Interviewer: The target is a bacterial ABM domain-containing protein: MATHALWQADVADFDAWLKVFREDRAMRKAAGIRDLHIWRDPDRADHAVALFEITNLASAQAFFDSEELAMHHERGGIAHITVKLLTPV

The starting design is a 67-residue minibinder: SDPNDWTDQELKGIARFALDAYFPELSDEEKARYMDEFVRFHAEFSKTNGPNPLAALAPFLEIVRRR

Modelled complex:
């Protein structure tokens, strides 16, 4: 079963995005997603990477697929989003 | 942190996420007042329904919609 998620996207305004991303931490926690690391690509100032722990896979998947999140991403100028679910070896 | 232990700031963030999604026309001031309302709503809701703030969101959003 997946235990982690690697998220990445292009963000139009990194500082504005980061503020909203941090404000949304509680919503992710409620969905079974815990923030581990947030990174900025040193070679692409408008590219963000996040590592999450998944504490409830069904609710985390529902949240990643939700209309609510899609509306937030569209309004936030977030594009080329990938989410990769990971399992330990 | 405890997945069943919710601070006021966490509850406000959950409410803001939903308000931004479903009521984008509300001003920041109006959203801030609803965020405070959600904290109180969740406190009462959880007495009989458990602490899960996602469960409290749907009835709360219906209250907002009716106004």

Where do they meet?

Designer: On a helical surface of the target. The binder's first helix lies across Ala26, Met27, Phe63, Leu69 and His72, a patch bordered by the charged Glu23, Asp24, Lys29, Glu68 and Arg75. Its opening loop and third helix reach target Ala30. Every structure and effect here is computed, not measured.

Interviewer: How does the binder swap I14R change binding?

Designer: It severely erodes predicted binding. Ile14, in the first helix, rests against target Ala26 and Met27, and with arginine there is no reliable pose. A long, charged side chain probably fits this nonpolar spot poorly.

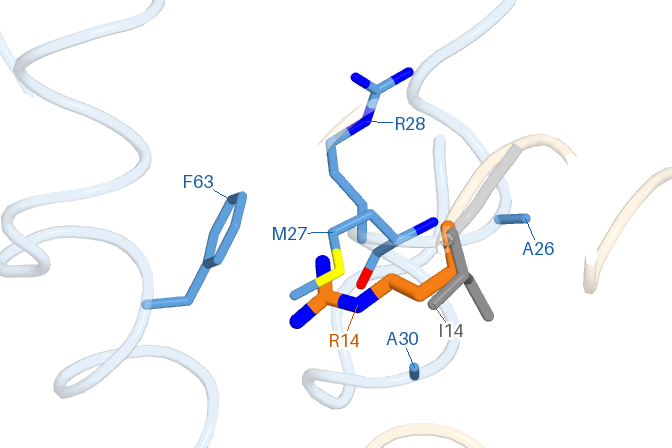
I14R overlaid on the earlier pose, with the old side chain gray, the new one orange, and target residues including Ala26 and Met27 blue. These views use one predicted model apiece and draw its polar contacts as dashes; the discussion ignores those that don't recur across predictions.

Interviewer: How do you rate I14V?

Designer: Beneficial, by the prediction, and it becomes the running best. Valine keeps both contacts, while binder Glu10 settles against target Lys29 and binder Asn52 hydrogen-bonds to the backbone of target Ala30. Losing one carbon may let nearby parts of the binder sit closer.

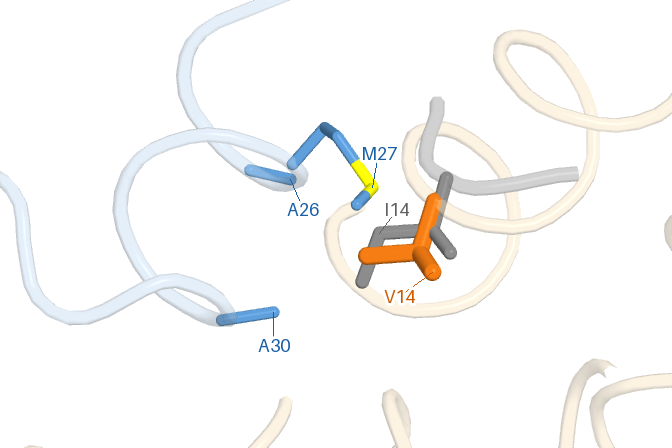
I14V beside target Ala26, Met27 and Ala30.

Interviewer: Up, down or flat after W6E+D20Q?

Designer: Far down in the prediction, with no dependable pose. In the running best, loop residue Trp6 covers target Lys29 and Ala30, and first-helix Asp20 bonds through its backbone to target Arg75. Losing the nonpolar cover could be the trouble, but the swaps cannot be separated.

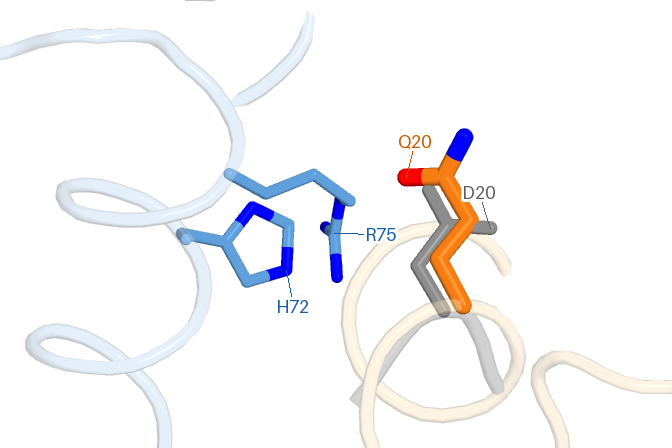
D20Q overlaid on the earlier pose, near target His72 and Arg75.

Interviewer: Does binding survive Y22N intact?

Designer: No, it is predicted to weaken sharply. Tyr22, in the first helix, both lies against target Glu68 and hydrogen-bonds to it. Asparagine is probably too short to do the same, and the variant cannot be placed with confidence.

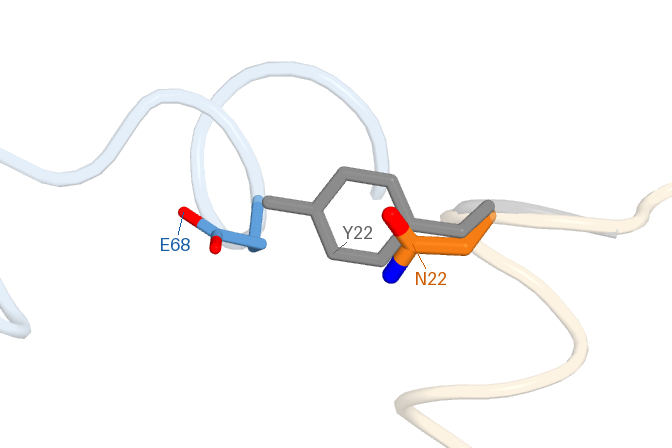
Y22N overlaid on the earlier pose, near target Glu68.

Interviewer: What does V14A do to binding?

Designer: It greatly erodes modelled binding and leaves the pose uncertain. Alanine's lone methyl group likely underfills the space that valine occupies against target Ala26 and Met27, so trimming this position has a limit.

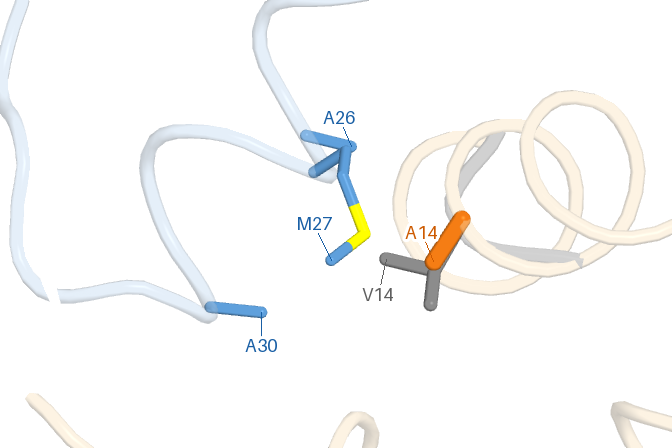
V14A overlaid on the earlier pose, near target Ala26, Met27 and Ala30.

Interviewer: How does D20E rate?

Designer: A predicted benefit, so it joins I14V in the running best. Binder Glu20 keeps the backbone hydrogen bond to target Arg75 and also leans on target His72. The extra methylene seems to add reach while preserving the charge.

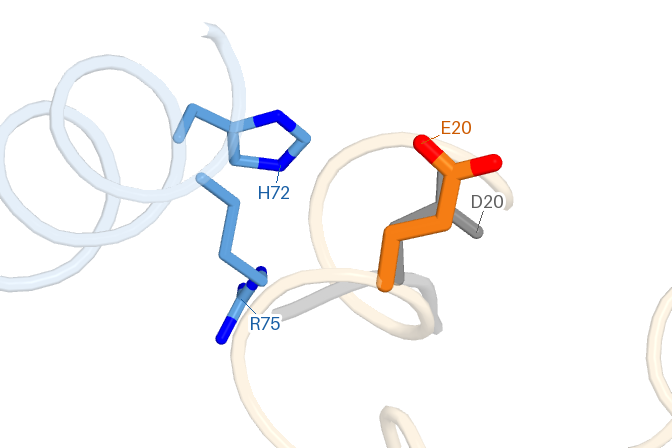
D20E beside target His72 and Arg75.

Interviewer: Is binding up, down or flat after W6Y+R16W?

Designer: Steeply down, as computed, and no trustworthy pose emerges. The ring over target Lys29 and Ala30 shrinks. The first helix also gives up Arg16, which bonds to the backbone of target Glu23 and forms a salt bridge with target Asp24, something tryptophan cannot do. Either swap could be responsible.

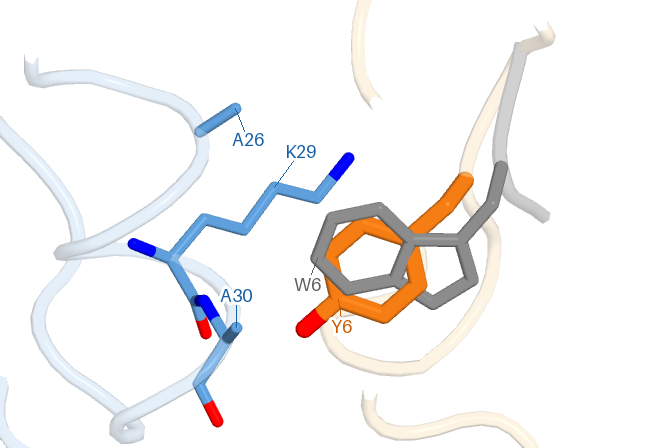
W6Y beside target Ala26, Lys29 and Ala30.

Interviewer: Does binding hold up under D5N+F17S?

Designer: No, it is expected to weaken greatly. Phe17, in the first helix, nestles among target Asp24, Met27, Phe63, Glu68, Leu69 and His72. Serine reaches only Asp24 and Met27, and binder Glu10, Glu20 and Ala21 lose contacts too. In the binder's loop, Asn5 retains Asp5's backbone bond to target Lys29, so the missing ring is the likelier cause, though it is not isolated.

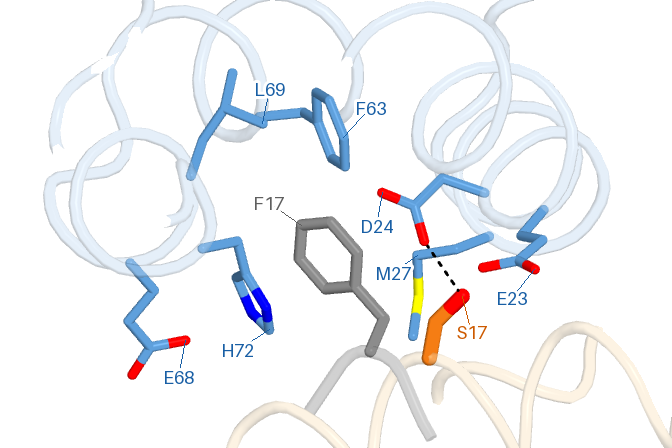
F17S among target residues including Asp24, Met27, Phe63 and His72.

Interviewer: Briefly, how does D5N+Y22I change binding?

Designer: It erodes predicted binding. Binder Asn5 again keeps its backbone bond. Ile22 still touches target Glu68, but lacks tyrosine's hydrogen bond to it and its contact with target Met71. Binder Ala21 also loses its bond to target Arg75. That suggests tyrosine's reach and hydroxyl matter, although D5N may contribute.

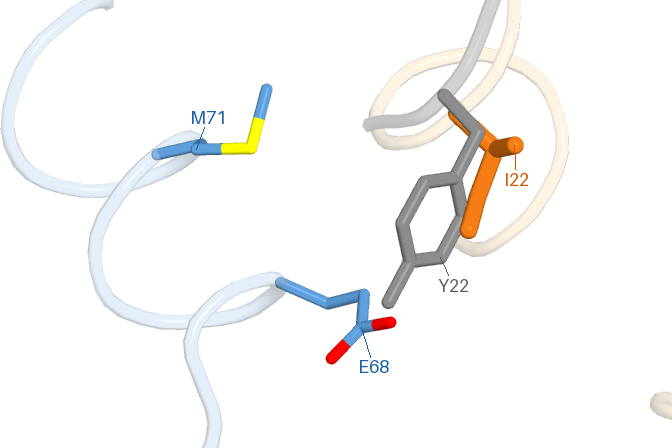
Y22I beside target Glu68 and Met71.

Interviewer: What is your rating of W6L?

Designer: Neutral, by the prediction, so Trp6 stays. Leucine covers the same target Lys29 and Ala30, suggesting that nonpolar bulk can stand in for the ring. Binder Ala21 and Leu54 gain contacts while Asp5 and Asn52 lose theirs, perhaps an even trade.

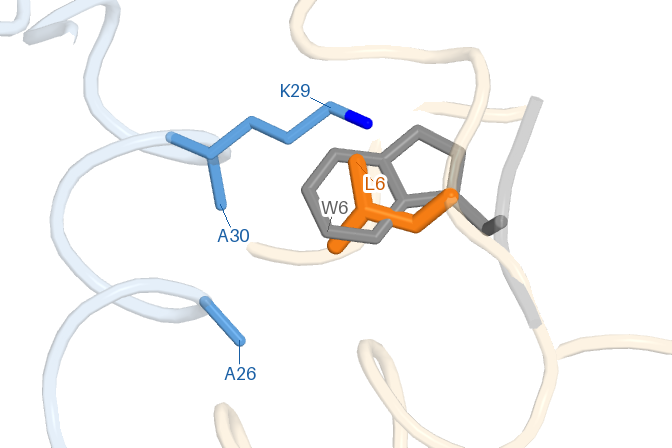
W6L beside target Ala26, Lys29 and Ala30.

Interviewer: Up, down or flat with V14I?

Designer: Flat, as modelled, and Val14 stays. Isoleucine meets the same target Ala26 and Met27. Binder Leu54 gains contact with Met27, while binder Asp5 and Asn52 let go of the target. Valine's earlier advantage does not show now that Glu20 is present, and the contacts do not say why.

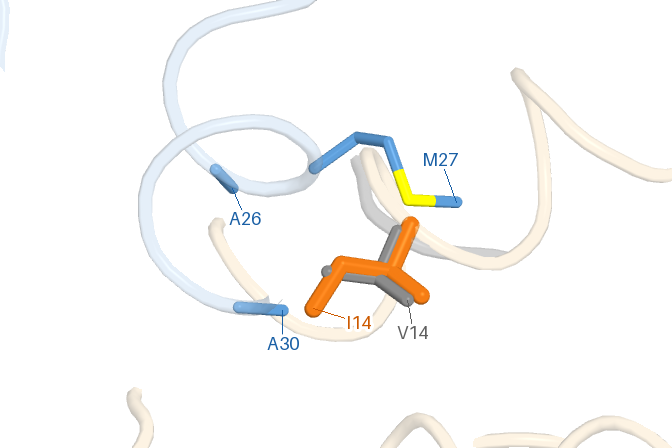
V14I beside target Ala26, Met27 and Ala30.

Interviewer: Does binding come through R16K intact?

Designer: No, predicted binding weakens sharply. Lysine forms a salt bridge with target Glu23, but gives up arginine's bond to that residue's backbone and its bridge to target Asp24. Binder Ala21 loses its bond to target Arg75 as well. Arginine's broad, forked tip probably engages neighbouring partners in a way that charge alone cannot replace.

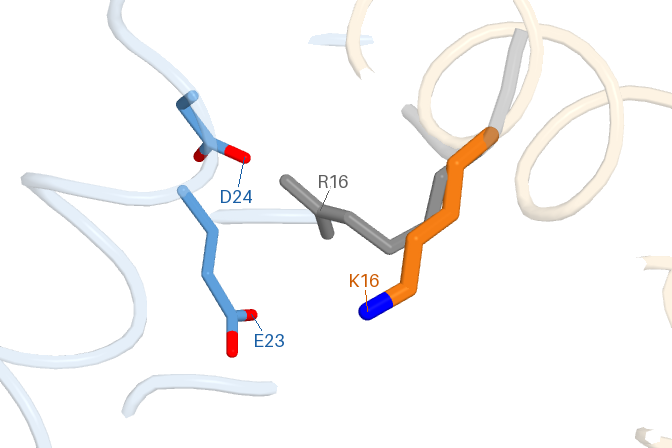
R16K beside target Glu23 and Asp24.

Interviewer: How does D2Y affect binding?

Designer: It badly erodes computed binding, leaving no convincing pose. Asp2, in the opening loop, bonds to target Lys29 through its backbone, which tyrosine could also do in principle. That contact alone does not explain the drop.

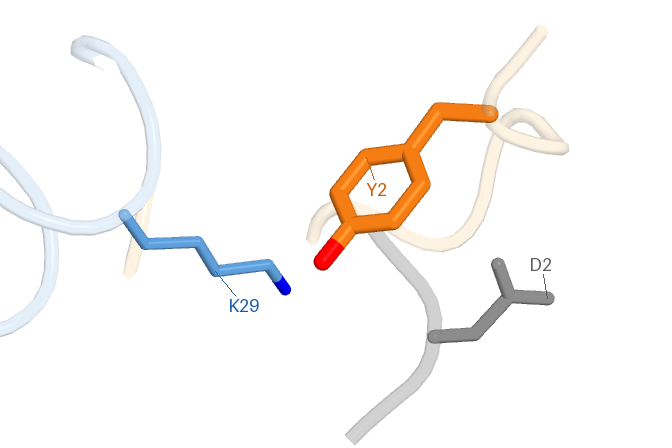
D2Y overlaid on the earlier pose, near target Lys29.

Interviewer: How would you rate L54R?

Designer: Very harmful, the prediction says. Leu54, in the third helix, rests on target Ala30, and the variant has no reliable placement. As at binder position 14, a bulky charge probably suits a small nonpolar surface poorly.

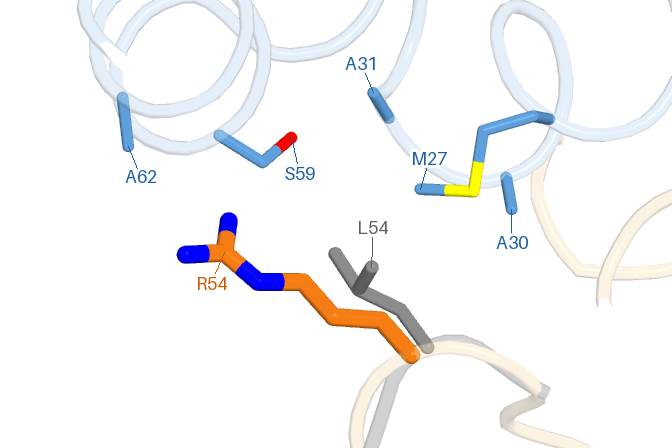
L54R overlaid on the earlier pose, near target residues including Met27, Ala30 and Ala31.

Interviewer: Up, down or flat after D5V+G13D?

Designer: Up, as predicted, and both swaps enter the running best. Binder Val5 keeps the backbone bond to target Lys29. In the first helix, Gly13 only grazes target Ala26, and aspartate just brushes that residue and target Glu23. Such small changes neither explain the gain nor show which swap provides it.

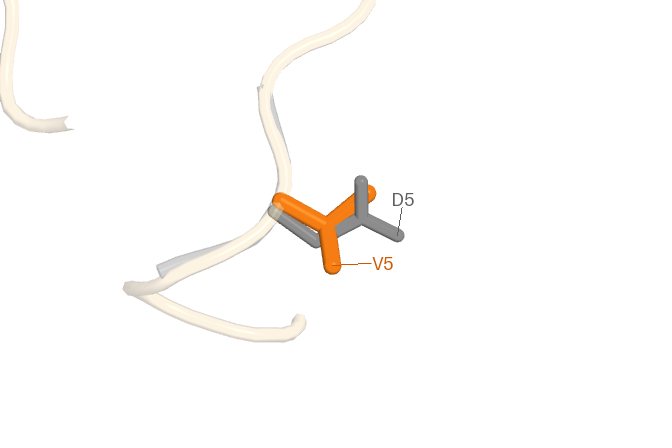
D5V, with no target residue close enough to be drawn.

Interviewer: Does binding survive D2P+E10D?

Designer: No, it is predicted to weaken. Binder Pro2 preserves the backbone bond to target Lys29. In the first helix, Asp10 still touches target Ala26 but loses glutamate's packing and salt bridge with Lys29. The shorter acid may fall out of reach, though proline could share the blame.

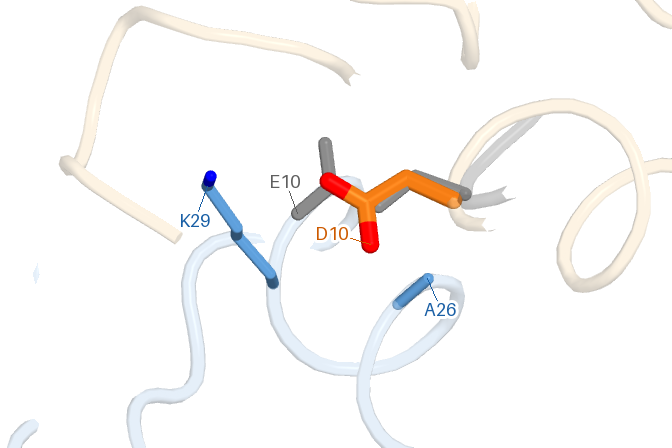
E10D beside target Ala26 and Lys29.

Interviewer: What does D13N do to binding?

Designer: It leaves predicted binding about as it is, so Asp13 stays. Where aspartate only skims the target, asparagine hydrogen-bonds to the backbone of target Glu23, and binder Arg16 gains a salt bridge to the same residue. New polar bonds may do little more than repay the cost of displacing water.

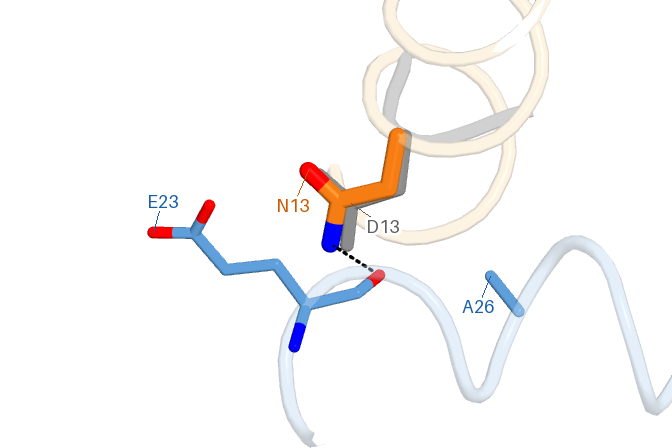
D13N beside target Glu23 and Ala26.

Interviewer: How does F17R rate as a modification?

Designer: Very harmful, as modelled. Arginine pairs with target Asp24 and touches Met27, but abandons the ring's contacts with target Phe63, Glu68, Leu69 and His72. Binder Glu20, Ala21 and Tyr22 each lose an interaction too. A salt bridge appears to be a poor substitute for filling this largely nonpolar pocket.

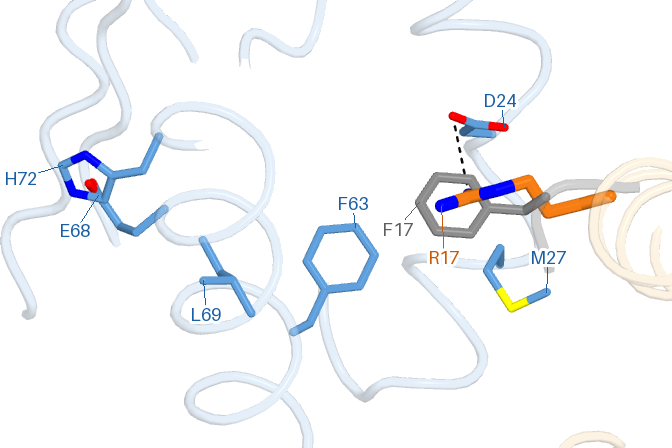
F17R among target residues including Asp24, Met27, Phe63 and Leu69.

Interviewer: Is binding up, down or flat with D2I+E10I?

Designer: Far down in the prediction, without a dependable pose. Binder Asp2 and Glu10 both engage target Lys29, through a backbone bond and a salt bridge respectively. Removing both acids near that lysine is plausibly costly, but neither swap is isolated.

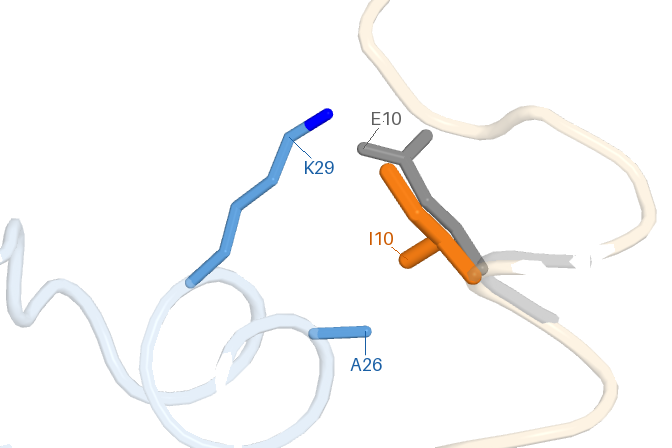
E10I overlaid on the earlier pose, near target Ala26 and Lys29.

Interviewer: Which variant ranks highest overall?

Designer: The one carrying D5V+G13D+I14V+D20E, which has a confident modelled interface and far better predicted binding than the start: SDPNVWTDQELKDVARFALEAYFPELSDEEKARYMDEFVRFHAEFSKTNGPNPLAALAPFLEIVRRR

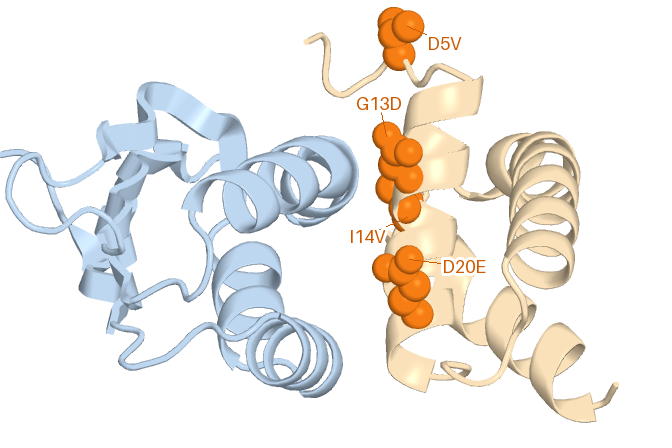
The whole final complex, with the target pale blue, the binder pale orange, and side chains that differ from the start as orange spheres.

Interviewer: So what does this target want from a binder?

Designer: The predictions favor a well-fitted nonpolar centre. Binder Phe17 fills the pocket around target Met27, Phe63 and Leu69, and position 14 takes valine or isoleucine, with alanine apparently too small. Over target Ala30, they favor tryptophan or leucine at binder position 6 and leucine at 54.

Around that centre, they favor polar side chains with enough reach: binder Glu20 for target His72, Tyr22 for target Glu68, and probably Glu10 for target Lys29. They also prefer keeping binder Asp2 and Arg16, although that arginine is not among the final model's main contacts. Binder Val5 and Asp13 are supported only as a pair.

They count against arginine at binder positions 14, 17 and 54, against shortening Tyr22, and against assuming that side chains of the same charge are interchangeable.